The starting design is a 115-residue nanobody (VHH) modelled against a DUF2004 domain-containing protein from Rhodobacterales, where it sits on a largely helical surface and the adjoining loops. All structures and binding effects described here are computed by structure prediction, and none has been measured in the laboratory.

Target sequence: MTDHNGKEAIARNEIKRVFGTPEGEDNVSLFVTHHLDELSSEEWREVCGAGTPSAQQILSSLALVSKWSSQDSEIIDIFDFSLPKNTTQYVISVAFDGDDISKITMES

Starting nanobody: QVQLVESGGALVQPGGSLRLSCAASGFTFNRKYIRWYRQAPGKEREWVAGMIIPFNIISYEDSVKGRFTISRDDARNTVYLQMNSLKPEDTAVYYCNVFLRREYWGQGTQVTVSS

Folding the sequences together gives this model.
């Protein structure tokens, strides 16, 4: 079974992969474009170092803000990512079924 | 006041073409994620195509890829969906959508593909 650090890396890679694709249309792509519109240039500079960030700069700035068990067990299967510095209440939530990602959602 | 108004829906024969328009007022499309959805009778609304305008990224649902093309006219503040090689299964009400703190939807335009 893949450990937490391995699952975090898998989740980050999948987030980057689905951006701009059909799989990401109501989750990662929505998260990125919503916040591009909502944050000021100054806020973006604090978040990712650029006042007008590229998609890659935004995706690379995502922080793991929580991880937890959907079954109230010792098995961590939900990984929540968001912009750093508490800039938003929204998260990208990545759920695992075993070692495989089962879904990605935009949550608040 | 934010509004989206779809137009261009019609009755066409299989193999025909239509161009749908989504005209926006109260905001501009230039930094937005614009999506087209459709809903056939008795079915759930489904995503068809999307345009992430600030990054120039366009994506399509598999069943329409190669037949549908999304485009825009910034001077008219309008996004288009060019639909070619239409099939009866494309029959639906077509909606455009934008997210501005909440989702905004147009009222829809009916496309009917029938012999």
């Amino acid at each position: 079974m893949t450990d937490h650090n391995g699952k975090e890396a898998i989740a980050r890679n999948e987030i980057k992969r689905v951006f701009g694709t059909p799989e990401g249309e109501d989750n990662v792509s929505l998260f990125v474009t919503h916040h591009l519109d909502e944050l000021s240039s100054e806020e973006w500079r604090e978040v990712c170092g650029a006042g007008t960030p590229s998609a890659q700069q935004i995706l690379s700035s995502l922080a793991l803000v929580s991880k937890w068990s959907s079954q109230d067990s010792e098995i961590i299967d939900i990984f929540d990512f968001s912009l750093p510095k508490n800039t938003t209440q929204y998260v990208i939530s990545v759920a695992f079924d075993g070692d495989d990602i089962s879904k990605i959602t935009m949550e608040s | 006041q934010v509004q989206l108004v779809e137009s261009g829906g019609a009755l066409v024969q299989p193999g025909g073409s239509l161009r749908l328009s989504c005209a926006a007022s109260g905001f501009t499309f230039n930094r937005k994620y614009i999506r087209w959805y459709r809903q056939a009778p008795g079915k759930e609304r489904e995503w068809v195509a999307g345009m992430i305008i600030p990054f120039n990224i366009i994506s399509y649902e598999d069943s329409v890829k190669g037949r549908f093309t999304i485009s825009r006219d910034d001077a008219r503040n309008t996004v288009y969906l060019q639909m070619n090689s239409l099939k009866p299964e494309d029959t639906a009400v077509y909606y455009c959508n934008v997210f501005l703190r909440r989702e905004y939807w147009g009222q829809g335009t009916q496309v009917t593909v029938s012999s």

Residues are numbered sequentially along each chain, without an antibody numbering scheme. The nanobody's CDR1 lies across target residues Glu25 to Asp37, CDR2 covers the area around target Phe19 and Leu36, and CDR3 reaches target Leu30, His34 and Glu38. Framework residues Tyr37 and Trp47 also meet target Glu25. Each step mutates the template, meaning the best nanobody so far, and is judged against it.

The first step, Y33V, replaces a CDR1 tyrosine that rests against target Glu25, Ser29, Leu30 and Thr33. The mutation is predicted to be damaging, and the template is unchanged. No reliable binding pose emerges, plausibly because valine is too short to span the surface that the ring covers.

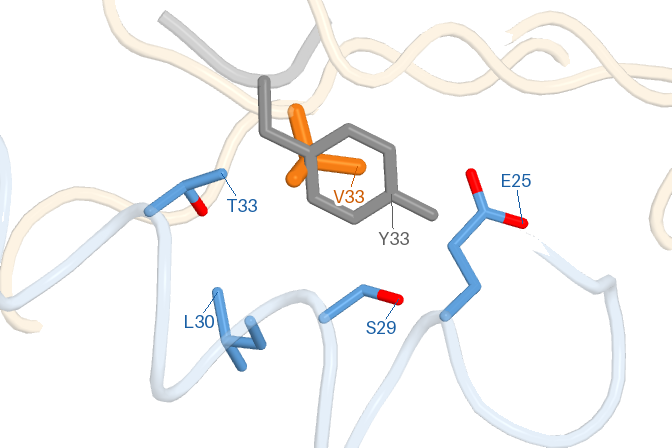
Y33V beside target Glu25, Ser29, Leu30 and Thr33, with the old side chain gray, the new one orange and target residues blue, as in all close-ups. These views use one predicted model apiece and draw its polar contacts as dashes; the text counts only contacts that most of the models share.

I57V removes one methyl group from a CDR2 isoleucine lying on target Phe19 and Gly20. This is predicted to be damaging and is not kept. The complex cannot be modelled with confidence, which suggests that close nonpolar contact with this target loop needs isoleucine's reach.

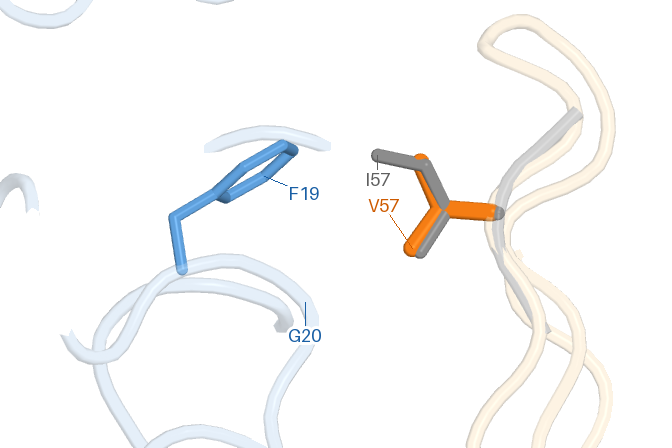
I57V beside target Phe19 and Gly20.

F55W enlarges the CDR2 aromatic residue that touches target Phe19, Leu36, Ser54 and Ala55. Predicted to be advantageous, it enters the template. Tryptophan keeps those partners and adds target Val32 and Ile58, so its larger ring probably fills this hydrophobic patch more completely. Elsewhere, nanobody Arg31 gains a salt bridge to target Asp37, while nanobody Lys32 and Arg101 lose their packing against target Asp37 and Glu38, respectively.

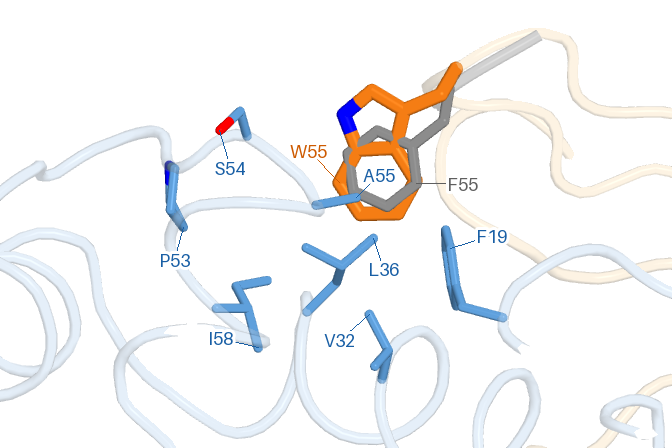
F55W among target Phe19, Val32, Leu36, Pro53, Ser54, Ala55 and Ile58.

R35H alters a CDR1 arginine that holds target Glu25 through both a salt bridge and a hydrogen bond to its backbone. The change is predicted to be severely damaging and is discarded. The variant has no dependable pose. Histidine, shorter and mostly uncharged, probably cannot reproduce either interaction.

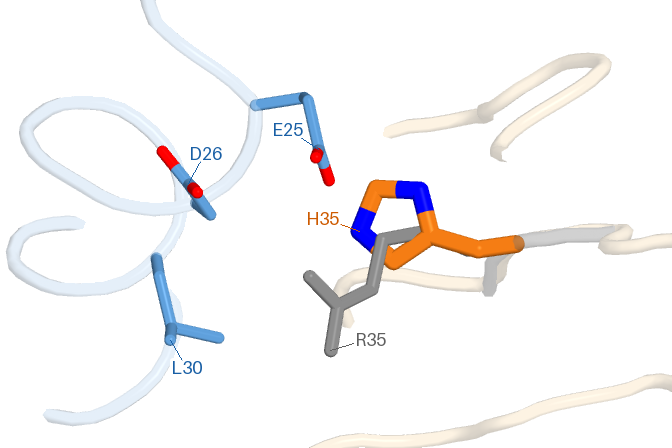
R35H laid onto the template's pose, near target Glu25, Asp26 and Leu30.

R35F puts a nonpolar ring in place of the same arginine and its two links to target Glu25. It is likewise predicted to be severely damaging, so Arg35 stays. Again the placement is uncertain. Together, the two variants suggest that this acidic site calls for a long, positively charged hydrogen-bond donor.

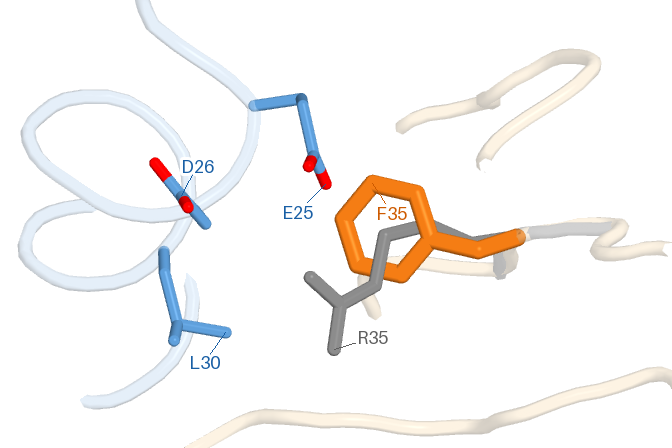
R35F laid onto the template's pose, near target Glu25, Asp26 and Leu30.

In CDR3, F99Y adds a hydroxyl to the ring that contacts target Leu30 and His34. The addition is predicted to be damaging and is dropped. Tyrosine retains both contacts, but nanobody Arg35 loses its hydrogen bond to the backbone of target Glu25. Accommodating the hydroxyl may disturb that neighbouring interaction.

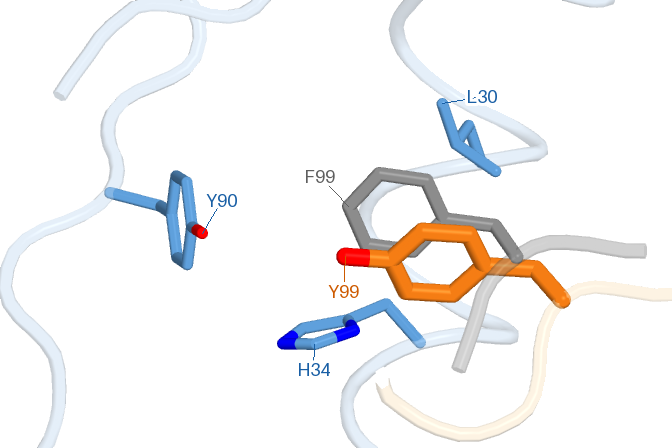
F99Y beside target Leu30, His34 and Tyr90.

F99V exchanges that same ring on target Leu30 and His34 for a small branched side chain. This step is predicted to be severely damaging, leaving Phe99 in the template. Valine reaches only Leu30, and the bond from nanobody Arg35 to the target backbone again disappears. Phenylalanine thus appears to have the size and shape both to cover His34 and to support the geometry around Arg35.

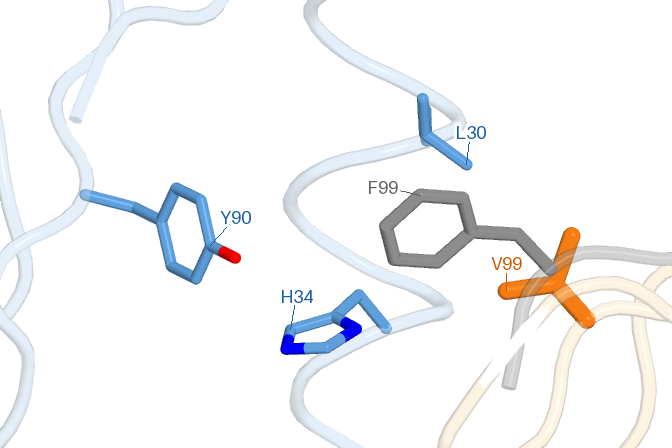
F99V beside target Leu30, His34 and Tyr90.

E103F replaces a CDR3 glutamate that has no persistent contact with the target. The mutation is predicted to be advantageous and joins F55W in the template. The new ring settles against target Leu30. The gain may come from this added packing, from removing a negative charge near an acidic target surface, or from both.

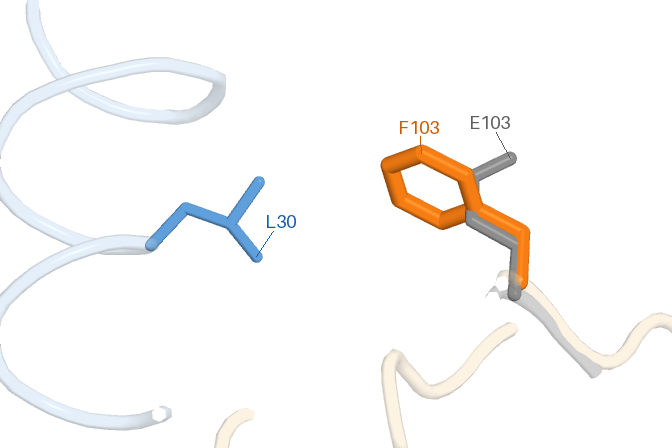
E103F beside target Leu30.

I52L shifts the branch point of a CDR2 side chain that touches target Phe19 and Thr33. It is predicted to be severely damaging and is not adopted. No trustworthy pose is obtained. Since the two residues match in size and are similarly hydrophobic, shape is the likely issue, either against the target or within the loop.

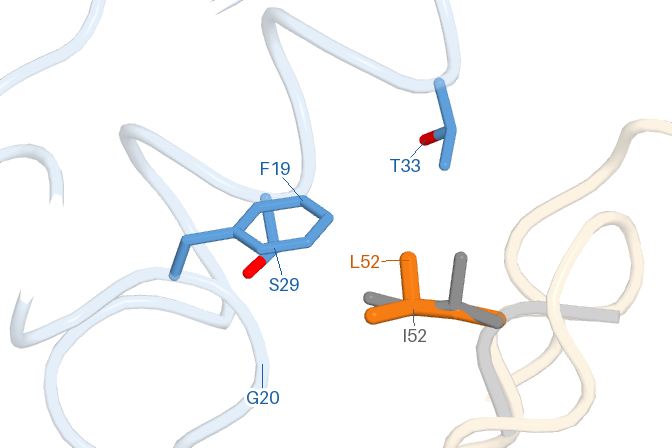
I52L near target Phe19, Gly20, Ser29 and Thr33.

R101G removes the CDR3 side chain that forms a salt bridge with target Glu38. The removal is predicted to be advantageous and is carried forward. Glycine only grazes target His34 and Tyr90, so the contacts do not explain the gain. One possibility is that the loop settles more easily with a small, flexible residue.

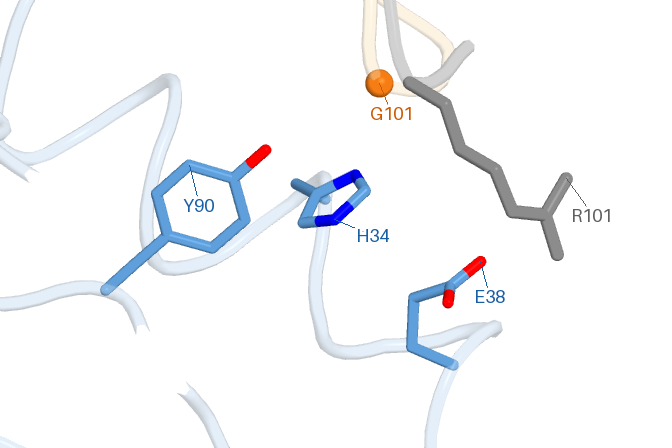
R101G near target His34, Glu38 and Tyr90.

Y33K places a positive charge where the nanobody's tyrosine covers target Glu25, Ser29, Leu30 and Thr33. This is predicted to be severely damaging, and the template stands. Lysine forms a salt bridge with Glu25 and still touches Ser29 and Thr33, but loses Leu30. Nanobody Tyr37, Ser59 and Phe103 also lose their links to target Glu25, Thr21 and Leu30, respectively. An extra ion pair seems a poor substitute for the ring's broad packing.

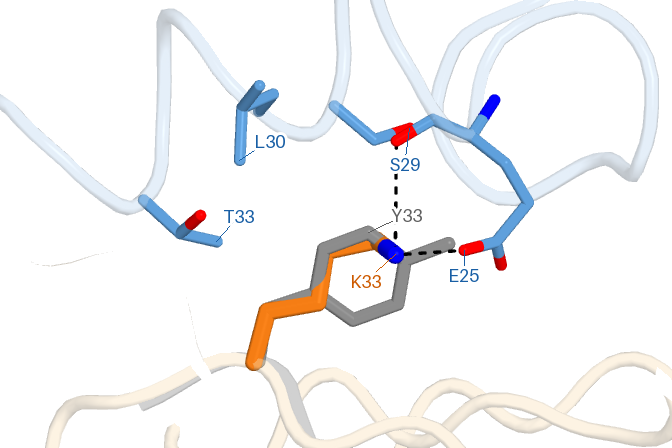
Y33K beside target Glu25, Ser29, Leu30 and Thr33.

R31Y changes a CDR1 arginine that now lies against target Leu36 and Asp37, hydrogen-bonding to the backbone of the former and pairing with the charge of the latter. The substitution is predicted to be severely damaging and is set aside. Tyrosine makes only glancing contact with target Thr33 and Asp37, so the loss of both polar anchors is the likely cause.

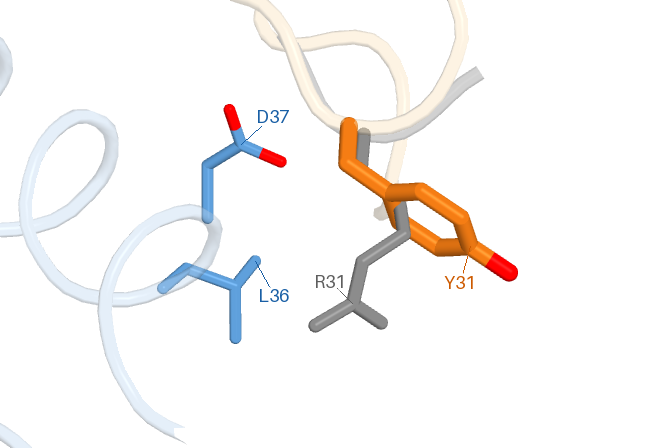
R31Y beside target Leu36 and Asp37.

W55I puts an aliphatic residue in place of the tryptophan on target Phe19, Val32, Leu36, Ser54, Ala55 and Ile58. It is predicted to be severely damaging, and Trp55 is retained. The variant cannot be placed reliably. The order of tryptophan over phenylalanine, with isoleucine faring badly, suggests that this patch needs a broad ring as well as hydrophobicity.

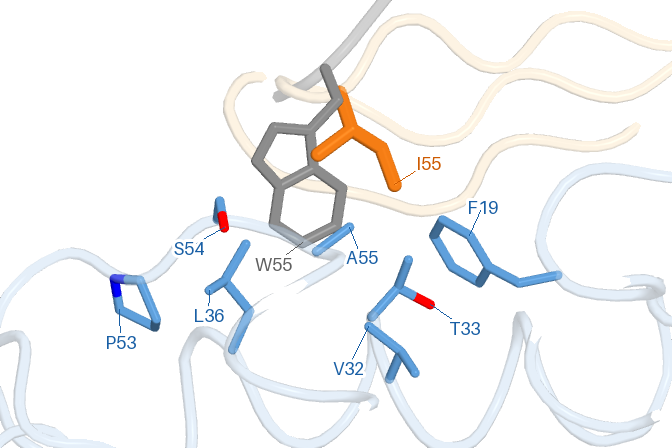
W55I laid onto the template's pose, among target Phe19, Val32, Thr33, Leu36, Pro53, Ser54 and Ala55.

Y33N substitutes a small polar residue for the tyrosine spanning target Glu25, Ser29, Leu30 and Thr33. The step is predicted to be severely damaging and is not retained. Asparagine hydrogen-bonds to Glu25 but packs only against Thr33. Nanobody Tyr37 switches its hydrogen bond from target Glu25 to Asp26, nanobody Arg35 gains packing with Glu25 and a salt bridge to Asp26, and nanobody Ser59 leaves target Thr21. As with valine and lysine, the missing aromatic surface probably matters most, and new polar bonds do not compensate.

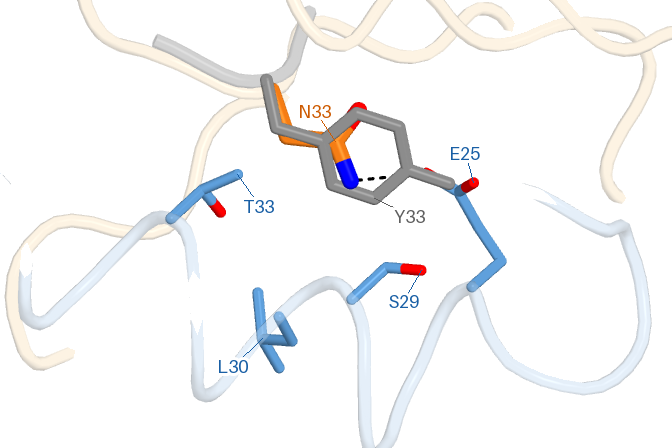
Y33N beside target Glu25, Ser29, Leu30 and Thr33.

F103L shrinks the CDR3 residue that rests on target Leu30. It is predicted to be tolerated, with essentially no change, and the template keeps Phe103. Leucine has no lasting target contact, while nanobody Arg35 picks up Leu30 and nanobody Arg31 stops packing against target Leu36. The ring's contact therefore looks dispensable, and the earlier benefit of E103F may owe more to removing the glutamate.

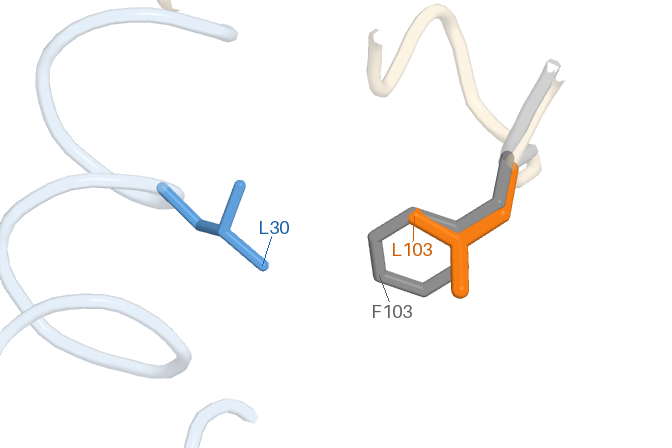
F103L beside target Leu30.

P54L replaces a CDR2 proline that touches target Leu36. This mutation is predicted to be advantageous and becomes part of the template. Leucine keeps that contact, nanobody Ser59 gains target Pro22, and nanobody Trp55 loses target Ile58. These exchanges do not clearly account for the gain, although a longer side chain and a freer backbone may let the loop seat better.

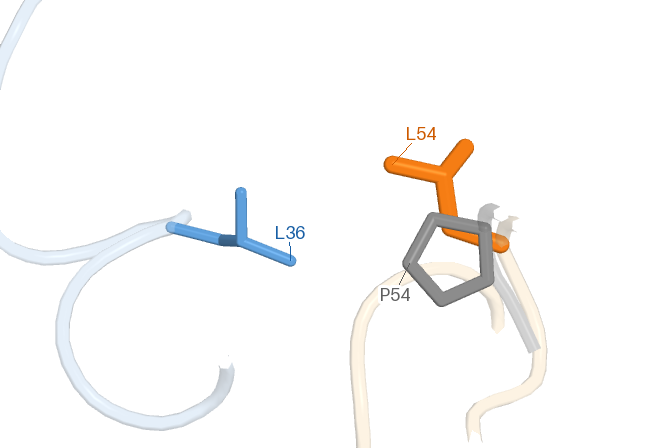
P54L beside target Leu36.

The best design overall carries P54L+F55W+R101G+E103F. It is predicted to be strongly advantageous relative to the starting nanobody, and its interface is modelled with confidence.

Final nanobody: QVQLVESGGALVQPGGSLRLSCAASGFTFNRKYIRWYRQAPGKEREWVAGMIILWNIISYEDSVKGRFTISRDDARNTVYLQMNSLKPEDTAVYYCNVFLGRFYWGQGTQVTVSS

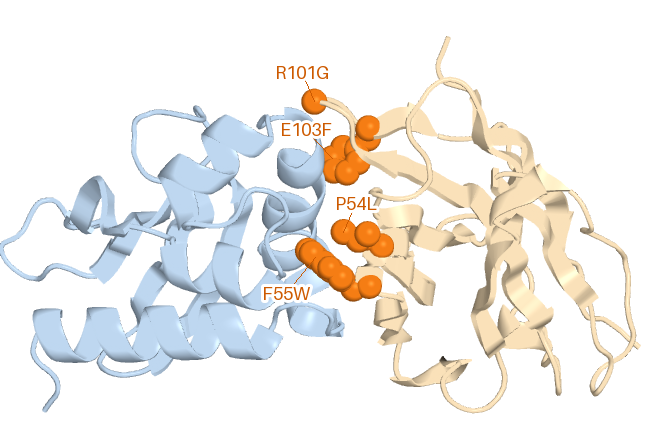
The whole final complex, with the target pale blue, the nanobody pale orange and the side chains that differ from the start shown as orange spheres.

Against this target, the predictions favor closely fitted nonpolar and aromatic side chains flanked by charged anchors. In CDR2, they favor Trp55 on the patch around target Phe19, Val32 and Leu36, Leu54 beside it, and isoleucine at positions 52 and 57 against target Phe19. The nanobody's Tyr33 should span target Glu25 to Thr33, and its Phe99 should cover target Leu30 and His34. The anchors are nanobody Arg35 on target Glu25 and nanobody Arg31 on target Asp37, each accompanied by a contact left untested, from nanobody Tyr37 and Lys32 respectively. In CDR3, glycine is preferred to arginine at position 101, and a hydrophobic residue to glutamate at 103.

The changes to avoid, according to the predictions, are shrinking the aromatic residues at nanobody positions 33, 55 and 99, adding a hydroxyl at 99, reshaping either isoleucine, and replacing either anchoring arginine with a ring. A salt bridge is not valuable in itself: the one to target Glu38 appears expendable, and an extra one to target Glu25 does not make up for lost packing.